# Ranking minibinder variants against SpoIIAA-like

Our target is the SpoIIAA-like protein from Pontibacter.

Target sequence: MIKKIDIGHDQVLAFRVEGEVDVQDMKASQKVIKPELESAAPFNLYLEMAATEGVEPAAVQERVSFILSNFSDVLDKVKKIALVTDKDWLQHLMSGVFRMVPSIEQRSFSFEEKEAARRWVA

Starting minibinder: SIIERYKDYLKALIDDLKDLLKQVDPKDKDTRQRLKDQIDYAQDVVDKAGKGQATAMQLVEAIILSAGVIFTVILRLRKAAAQ

Predicted starting complex, target first:
């Protein structure tokens, strides 16, 4: 499941991922993100990857398709992305991907560092 | 150049996909086919880029799709190992 959470900053869209993730989870979160991509103001993203038990392959494809369909707006509007996870492989994968996208500042944090992540992304 | 940097990173992701393919249970034909299809697609984009026939956006598209497949497969492998 993907839940929108409030971390107390107006320019930050924040989400927590828990358990299993399906296509409907992706579509629901995208309905929150899409209006911000279409607005004039930039924003930041904060993602907590809690106890993720799995993800449908179709759910990942749905998110990738969303990113590609909105790529120009993503590059223009998203300034910072904070990822909170204890999964080193995910931290390295995201760091590698975002080295290719210099307009977006991406950082990964452990769950022990969660409060630092929330301060940095604000 | 930007094209060369993106091409080099995509080559690295192709190596990661091939390494994952070695780790997937031979009986998991769906996951193996997904990896093979992504490897073939990504290699085609690398080959086109080497001939000056790929745009930066085509390379970015291949990178994001490849990262998505890597993410999916690693989660699947870790769940299977925990069983």
């Amino acid at each position: 499941m993907i839940k929108k959470i409030d971390i107390g900053h107006d320019q930050v869209l924040a989400f927590r991922v828990e358990g299993e993730v399906d296509v409907q989870d992706m579509k629901a979160s995208q309905k929150v993100i899409k209006p911000e991509l279409e607005s004039a103001a930039p924003f930041n993203l904060y993602l907590e990857m809690a106890a993720t038990e799995g993800v449908e392959p179709a759910a990942v494809q749905e998110r990738v398709s969303f990113i590609l369909s909105n790529f120009s707006d993503v590059l223009d509007k998203v300034k910072k992305i904070a990822l909170v996870t204890d999964k080193d492989w995910l931290q390295h994968l995201m760091s590698g991907v975002f080295r290719m996208v210099p307009s977006i500042e991406q950082r990964s944090f452990s769950f022990e560092e969660k409060e630092a992540a929330r301060r940095w992304v604000a | 150049s930007i094209i060369e940097r993106y091409k080099d990173y995509l080559k690295a992701l192709i190596d990661d996909l091939k390494d994952l393919l070695k780790q997937v249970d031979p009986k998991d034909k769906d996951t193996r086919q997904r990896l093979k299809d992504q490897i073939d697609y990504a290699q085609d984009v690398v080959d086109k880029a080497g001939k000056g026939q790929a745009t930066a956006m085509q390379l970015v598209e291949a990178i994001i799709l490849s990262a998505g497949v890597i993410f999916t497969v690693i989660l699947r492998l870790r769940k299977a190992a925990a069983q």

Every structure and every effect on binding here comes from computation, not from experiment.

## Step 1: E61L

We begin on the binder's third helix, where E61 rests against the target's L68, and change it to leucine. The predicted call is that E61L greatly reduces binding. The variant has no reliably modelled position on the target, so its contacts cannot tell us why. We keep the starting design.

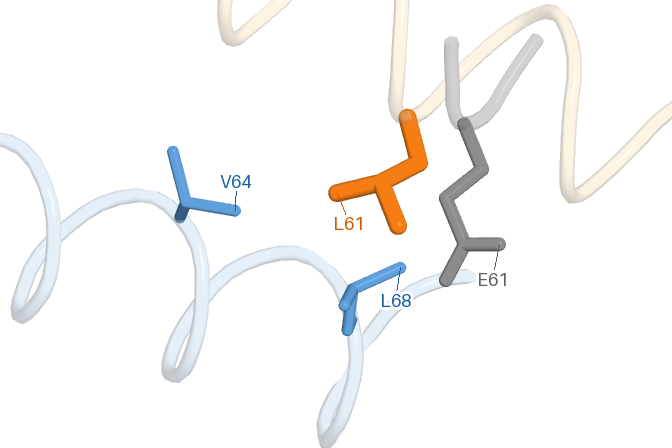
E61L beside target V64 and L68, with the old side chain in gray, the new one in orange and target residues in blue. Throughout, dashed lines are the polar contacts of just the one model drawn; the text follows the consensus of the predictions, so the two can differ.

## Step 2: I74W

Further along that helix, I74 lies against the target's W89. Should I74W be adopted, we expect the target to be held more weakly. How this variant docks is uncertain, so we can only guess that a second bulky indole is hard to fit beside W89. I74 stays.

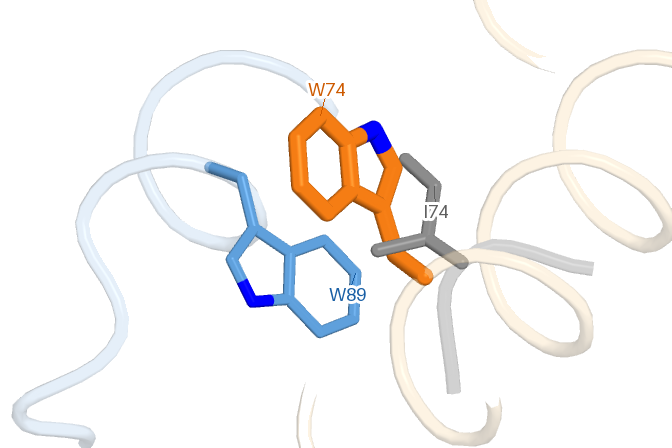
I74W shown with the target's W89.

## Step 3: E61F

Now E61, the neighbor of target L68, becomes phenylalanine. In silico, E61F should lower affinity sharply. No dependable model of the complex emerges. Perhaps a rigid ring, like a branched leucine, adapts to this spot less easily than glutamate does. The starting design remains the best so far.

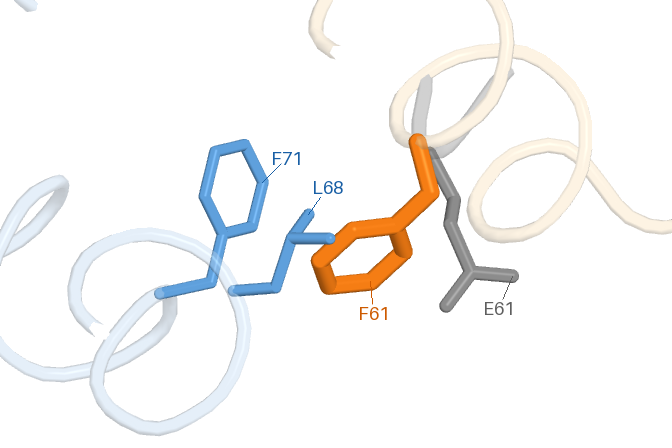
E61F laid onto the earlier design's pose, with target L68 and F71.

## Step 4: Y9L

Let's move to the binder's first helix. Y9 touches target G96, V97 and M100, and hydrogen bonds to the backbone of V97. The computed outcome of Y9L is a loss of binding. We have no trustworthy view of the new contacts, but a leucine side chain is shorter and cannot make that hydrogen bond, which may account for the loss. We keep the tyrosine.

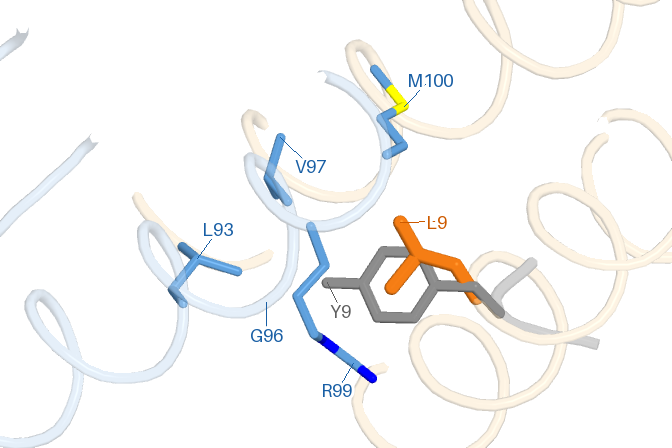
Y9L among target L93, G96, V97, R99 and M100.

## Step 5: F71I

Both chains have an F71. The binder's, on the third helix, contacts target M49, V55, W89 and L90, and here it becomes isoleucine. The predicted verdict is a large gain in binding.

I71 still meets W89 and L90, gives up M49 and V55, and picks up target L93. A reasonable reading is that the compact side chain fits this helical, hydrophobic patch better than the ring does. We carry F71I forward.

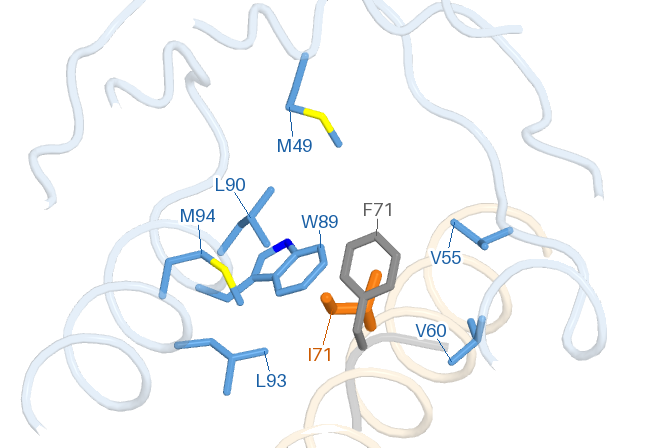
The binder's F71I with target M49, V55, V60, W89, L90, L93 and M94.

## Step 6: Y9W

On that background, tryptophan replaces binder Y9, which lies over target G96, V97 and M100 and bonds to the V97 backbone. The Y9W variant is predicted to lose a great deal of affinity. Its placement on the target is doubtful. Tryptophan is aromatic but wider, and it lacks the hydroxyl, so this site may need tyrosine's particular shape and hydrogen bond. Y9 stays.

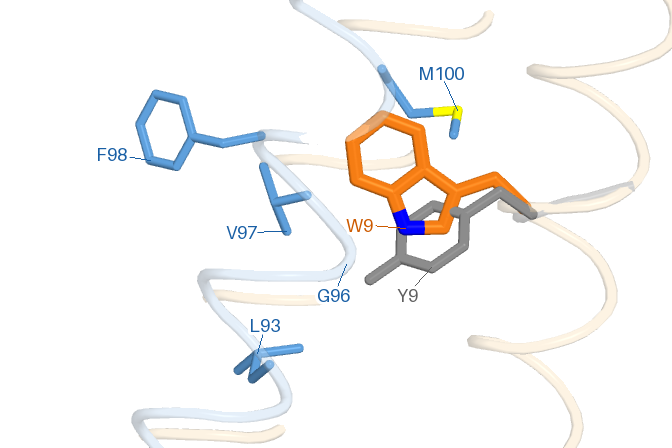
Y9W superimposed on the earlier design's pose, with target L93, G96, V97, F98 and M100.

## Step 7: R34L

On the binder's second helix, R34 leans on target P57. We look at R34L, and the prediction is reduced binding.

The leucine makes no lasting contact with the target, and other contacts shift. Binder I64 leaves target V64 for L68 and F71, while binder L65 also reaches L68. Binder L75 loses target G54, and binder K79 loses its salt bridge to target E20. The contact with P57 may therefore help keep the binder aligned. We retain R34.

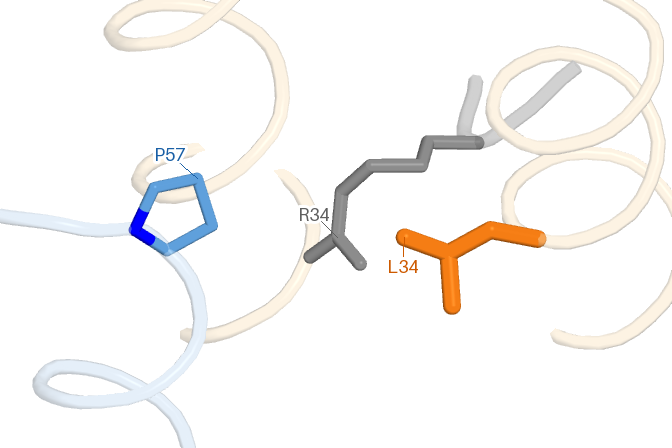
R34L shown with the target's P57.

## Step 8: I64L

Binder I64, on the third helix, sits against the target's V64. If we adopt I64L, the target is expected to be held more tightly.

L64 keeps V64 and adds target I67, and farther away binder L75 picks up target E53. Leucine has the same atoms as isoleucine but branches one carbon farther from the backbone, which probably lets it span both residues on the target helix. The best design so far is now I64L/F71I.

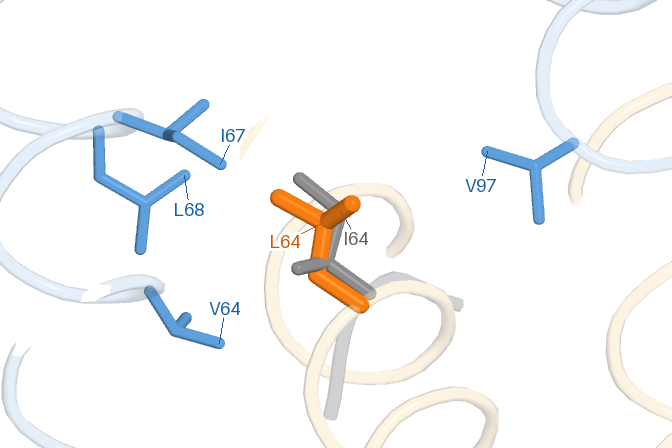
I64L with target V64, I67, L68 and V97.

## Step 9: A67W

One turn along, the binder's small A67 touches target L93. By computation, A67W should weaken affinity considerably.

The tryptophan reaches target L93, G96 and V97. Binder I63 gains target M100, binder L64 gains target L68, and binder Y9 trades its packing against G96 for a hydrogen bond to that residue's backbone. Meanwhile, binder Y6 loses both its packing and its hydrogen bond with M100. The large ring seems to win its contacts by unsettling the first helix's grip. We keep A67.

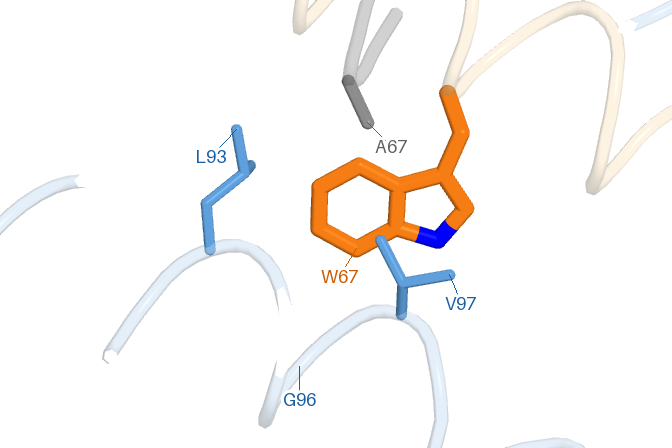
A67W with target L93, G96 and V97.

## Step 10: L75Y

Binder L75, late in the third helix, contacts the target's loop residues T52, E53, G54 and K87, along with W89. The modelled outcome of L75Y is a large loss of binding.

Tyrosine retains all those partners except K87, and binder T72 gains target P57. These modest changes don't readily explain so large a drop, though a long ring with a polar tip may sit poorly against the loops. L75 stays.

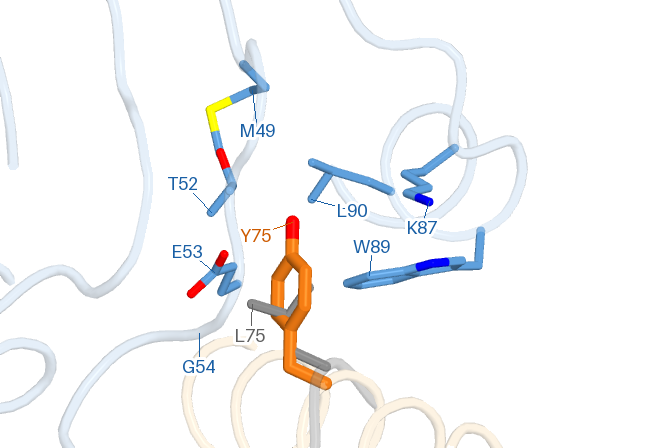
L75Y among target M49, T52, E53, G54, K87, W89 and L90.

## Step 11: R34A

We return to binder R34, against target P57, and shorten it to alanine. The computed verdict on R34A is a loss of affinity. Like leucine, alanine has no consistent contact with the target, which suggests that the side chain here needs enough reach to meet the proline. The best design so far is still I64L/F71I.

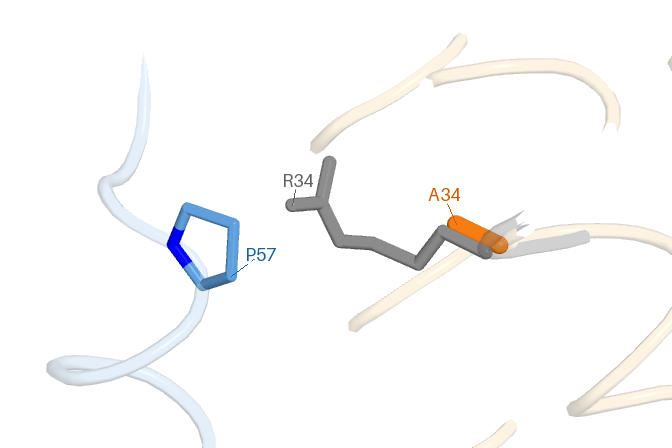
R34A shown with the target's P57.

## Step 12: R78E

Near the end of the binder's third helix, R78 only grazes target W89, and this mutation reverses its charge. The R78E variant is predicted to gain affinity.

E78 forms a salt bridge with target K87, and it both hydrogen bonds to W89 and rests against it. Binder L75 lets go of target E53. The likely benefit is that a negative side chain complements the lysine, which arginine would repel, and can also accept a hydrogen bond from the indole. R78E joins the mutations we carry forward.

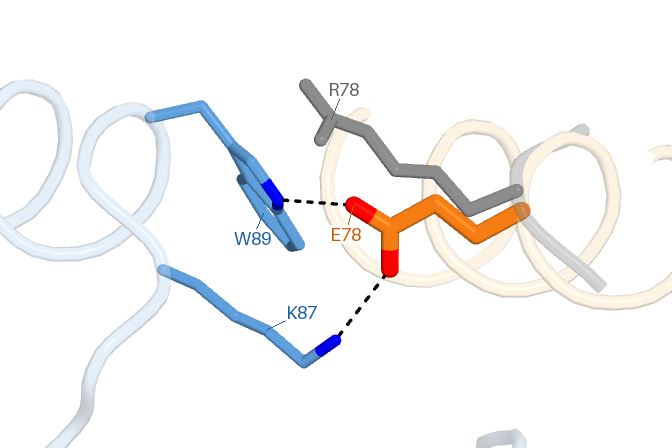
R78E with target K87 and W89.

## Step 13: E78L

Next, leucine replaces that same E78, the partner of target K87 and W89. The predicted call for E78L is much weaker binding. We cannot place this variant on the target with any certainty. Leucine can supply neither the salt bridge nor the hydrogen bond, so those polar interactions probably give the position its value. We keep E78.

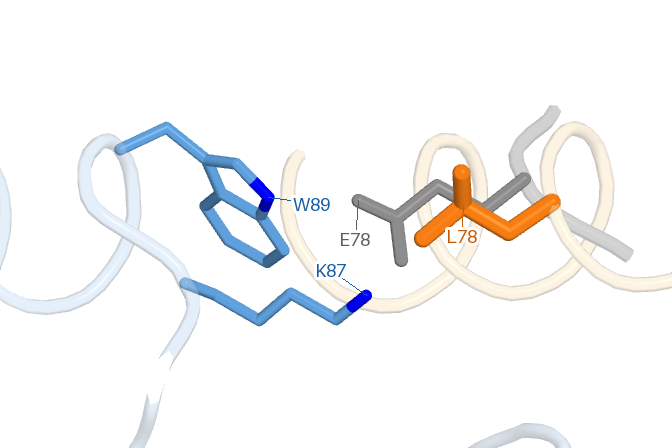
E78L with target K87 and W89.

## Step 14: R34F

Here binder R34, still resting on target P57, becomes phenylalanine. Were R34F adopted, we would expect the target to be held about equally tightly.

F34 preserves the P57 contact, and binder L75 regains target E53. Aromatic rings often pack well against proline. Taken with leucine and alanine, which were tried on an earlier background, this suggests that reaching P57 matters more than carrying a charge. With no clear advantage to the swap, R34 stays.

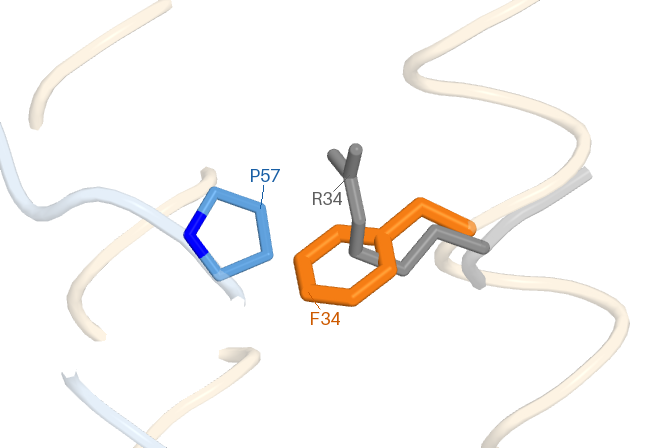
R34F shown with the target's P57.

## Step 15: E61M

Back at binder E61, beside target L68, we substitute methionine. In silico, E61M should leave affinity about where it is. M61 still lies against L68, so the negative charge appears dispensable when a flexible, unbranched side chain takes over the contact. The best design so far is unchanged.

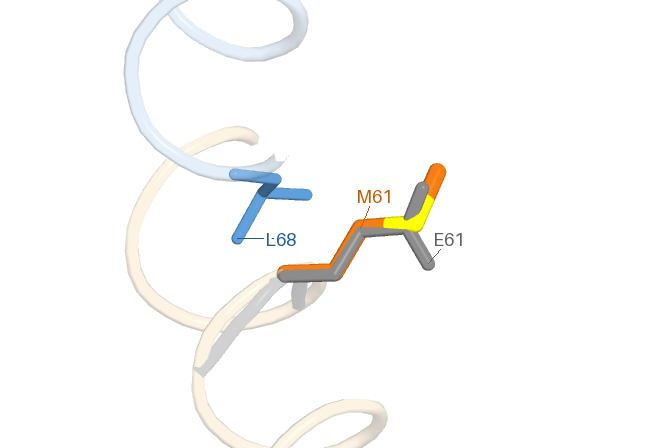
E61M shown with the target's L68.

## Step 16: E61K

Now the same E61, touching target L68, becomes a positively charged lysine. The predicted outcome of E61K is no real change in binding, and E61 stays.

K61 also contacts L68. Glutamate, methionine and lysine differ in charge but are all long and flexible, which may be what separates them from leucine and phenylalanine. We should be cautious, because those two were tried on the starting design.

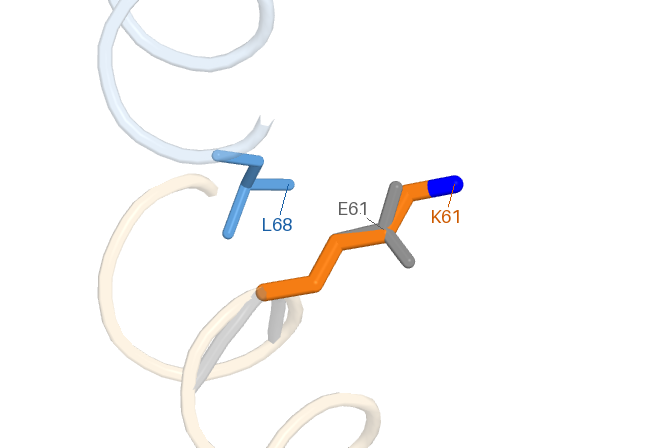
E61K shown with the target's L68.

## I64L/F71I/R78E and what the target wants

The best design overall is I64L/F71I/R78E. It is predicted to bind far better than the start, and its interface is modelled with confidence.

Its sequence: SIIERYKDYLKALIDDLKDLLKQVDPKDKDTRQRLKDQIDYAQDVVDKAGKGQATAMQLVEAILLSAGVIITVILRLEKAAAQ

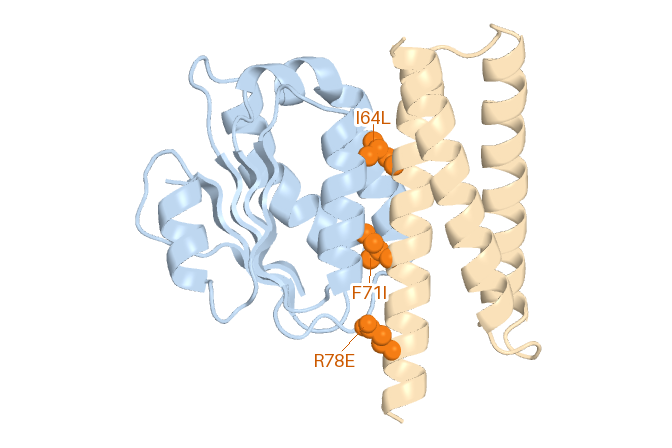
The whole final complex, with the target in pale blue, the binder in pale orange and the I64L/F71I/R78E side chains as orange spheres.

So what do the predictions favor? The binder's third helix carries most of the interface, and its core suits compact aliphatic side chains. Leucine at 64 spans target V64 and I67, and isoleucine at 71 meets target W89, L90 and L93. Around them, binder A67 and I70 touch L93, I74 touches W89, and L75 lies against the target's loops. Earlier in the helix, binder M57 and V60 cover target F71, and binder L65 meets target V64, though we have no variants at those three positions.

At the far end of that helix, the predictions favor glutamate at 78, paired with target K87 and W89. The model also has binder K79 forming a salt bridge with target E20, and binder T72 hydrogen bonding to the backbone of target V55. Neither was varied.

On the first helix, tyrosine is preferred at 9, where it combines packing with a hydrogen bond to the target's V97 backbone, much as binder Y6 does with target M100. Binder position 34 appears to need a side chain that reaches target P57, such as arginine or phenylalanine. Binder position 61 accepts a long, flexible side chain against target L68, whatever its charge.

Finally, the predictions advise against leucine or alanine at binder position 34, leucine or phenylalanine at 61, and giving up the hydrogen bonds of Y9 or E78. They also disfavor extra bulk in the core: at binder positions 67, 71, 74 and 75, each aromatic residue we examined ranks below a smaller aliphatic one.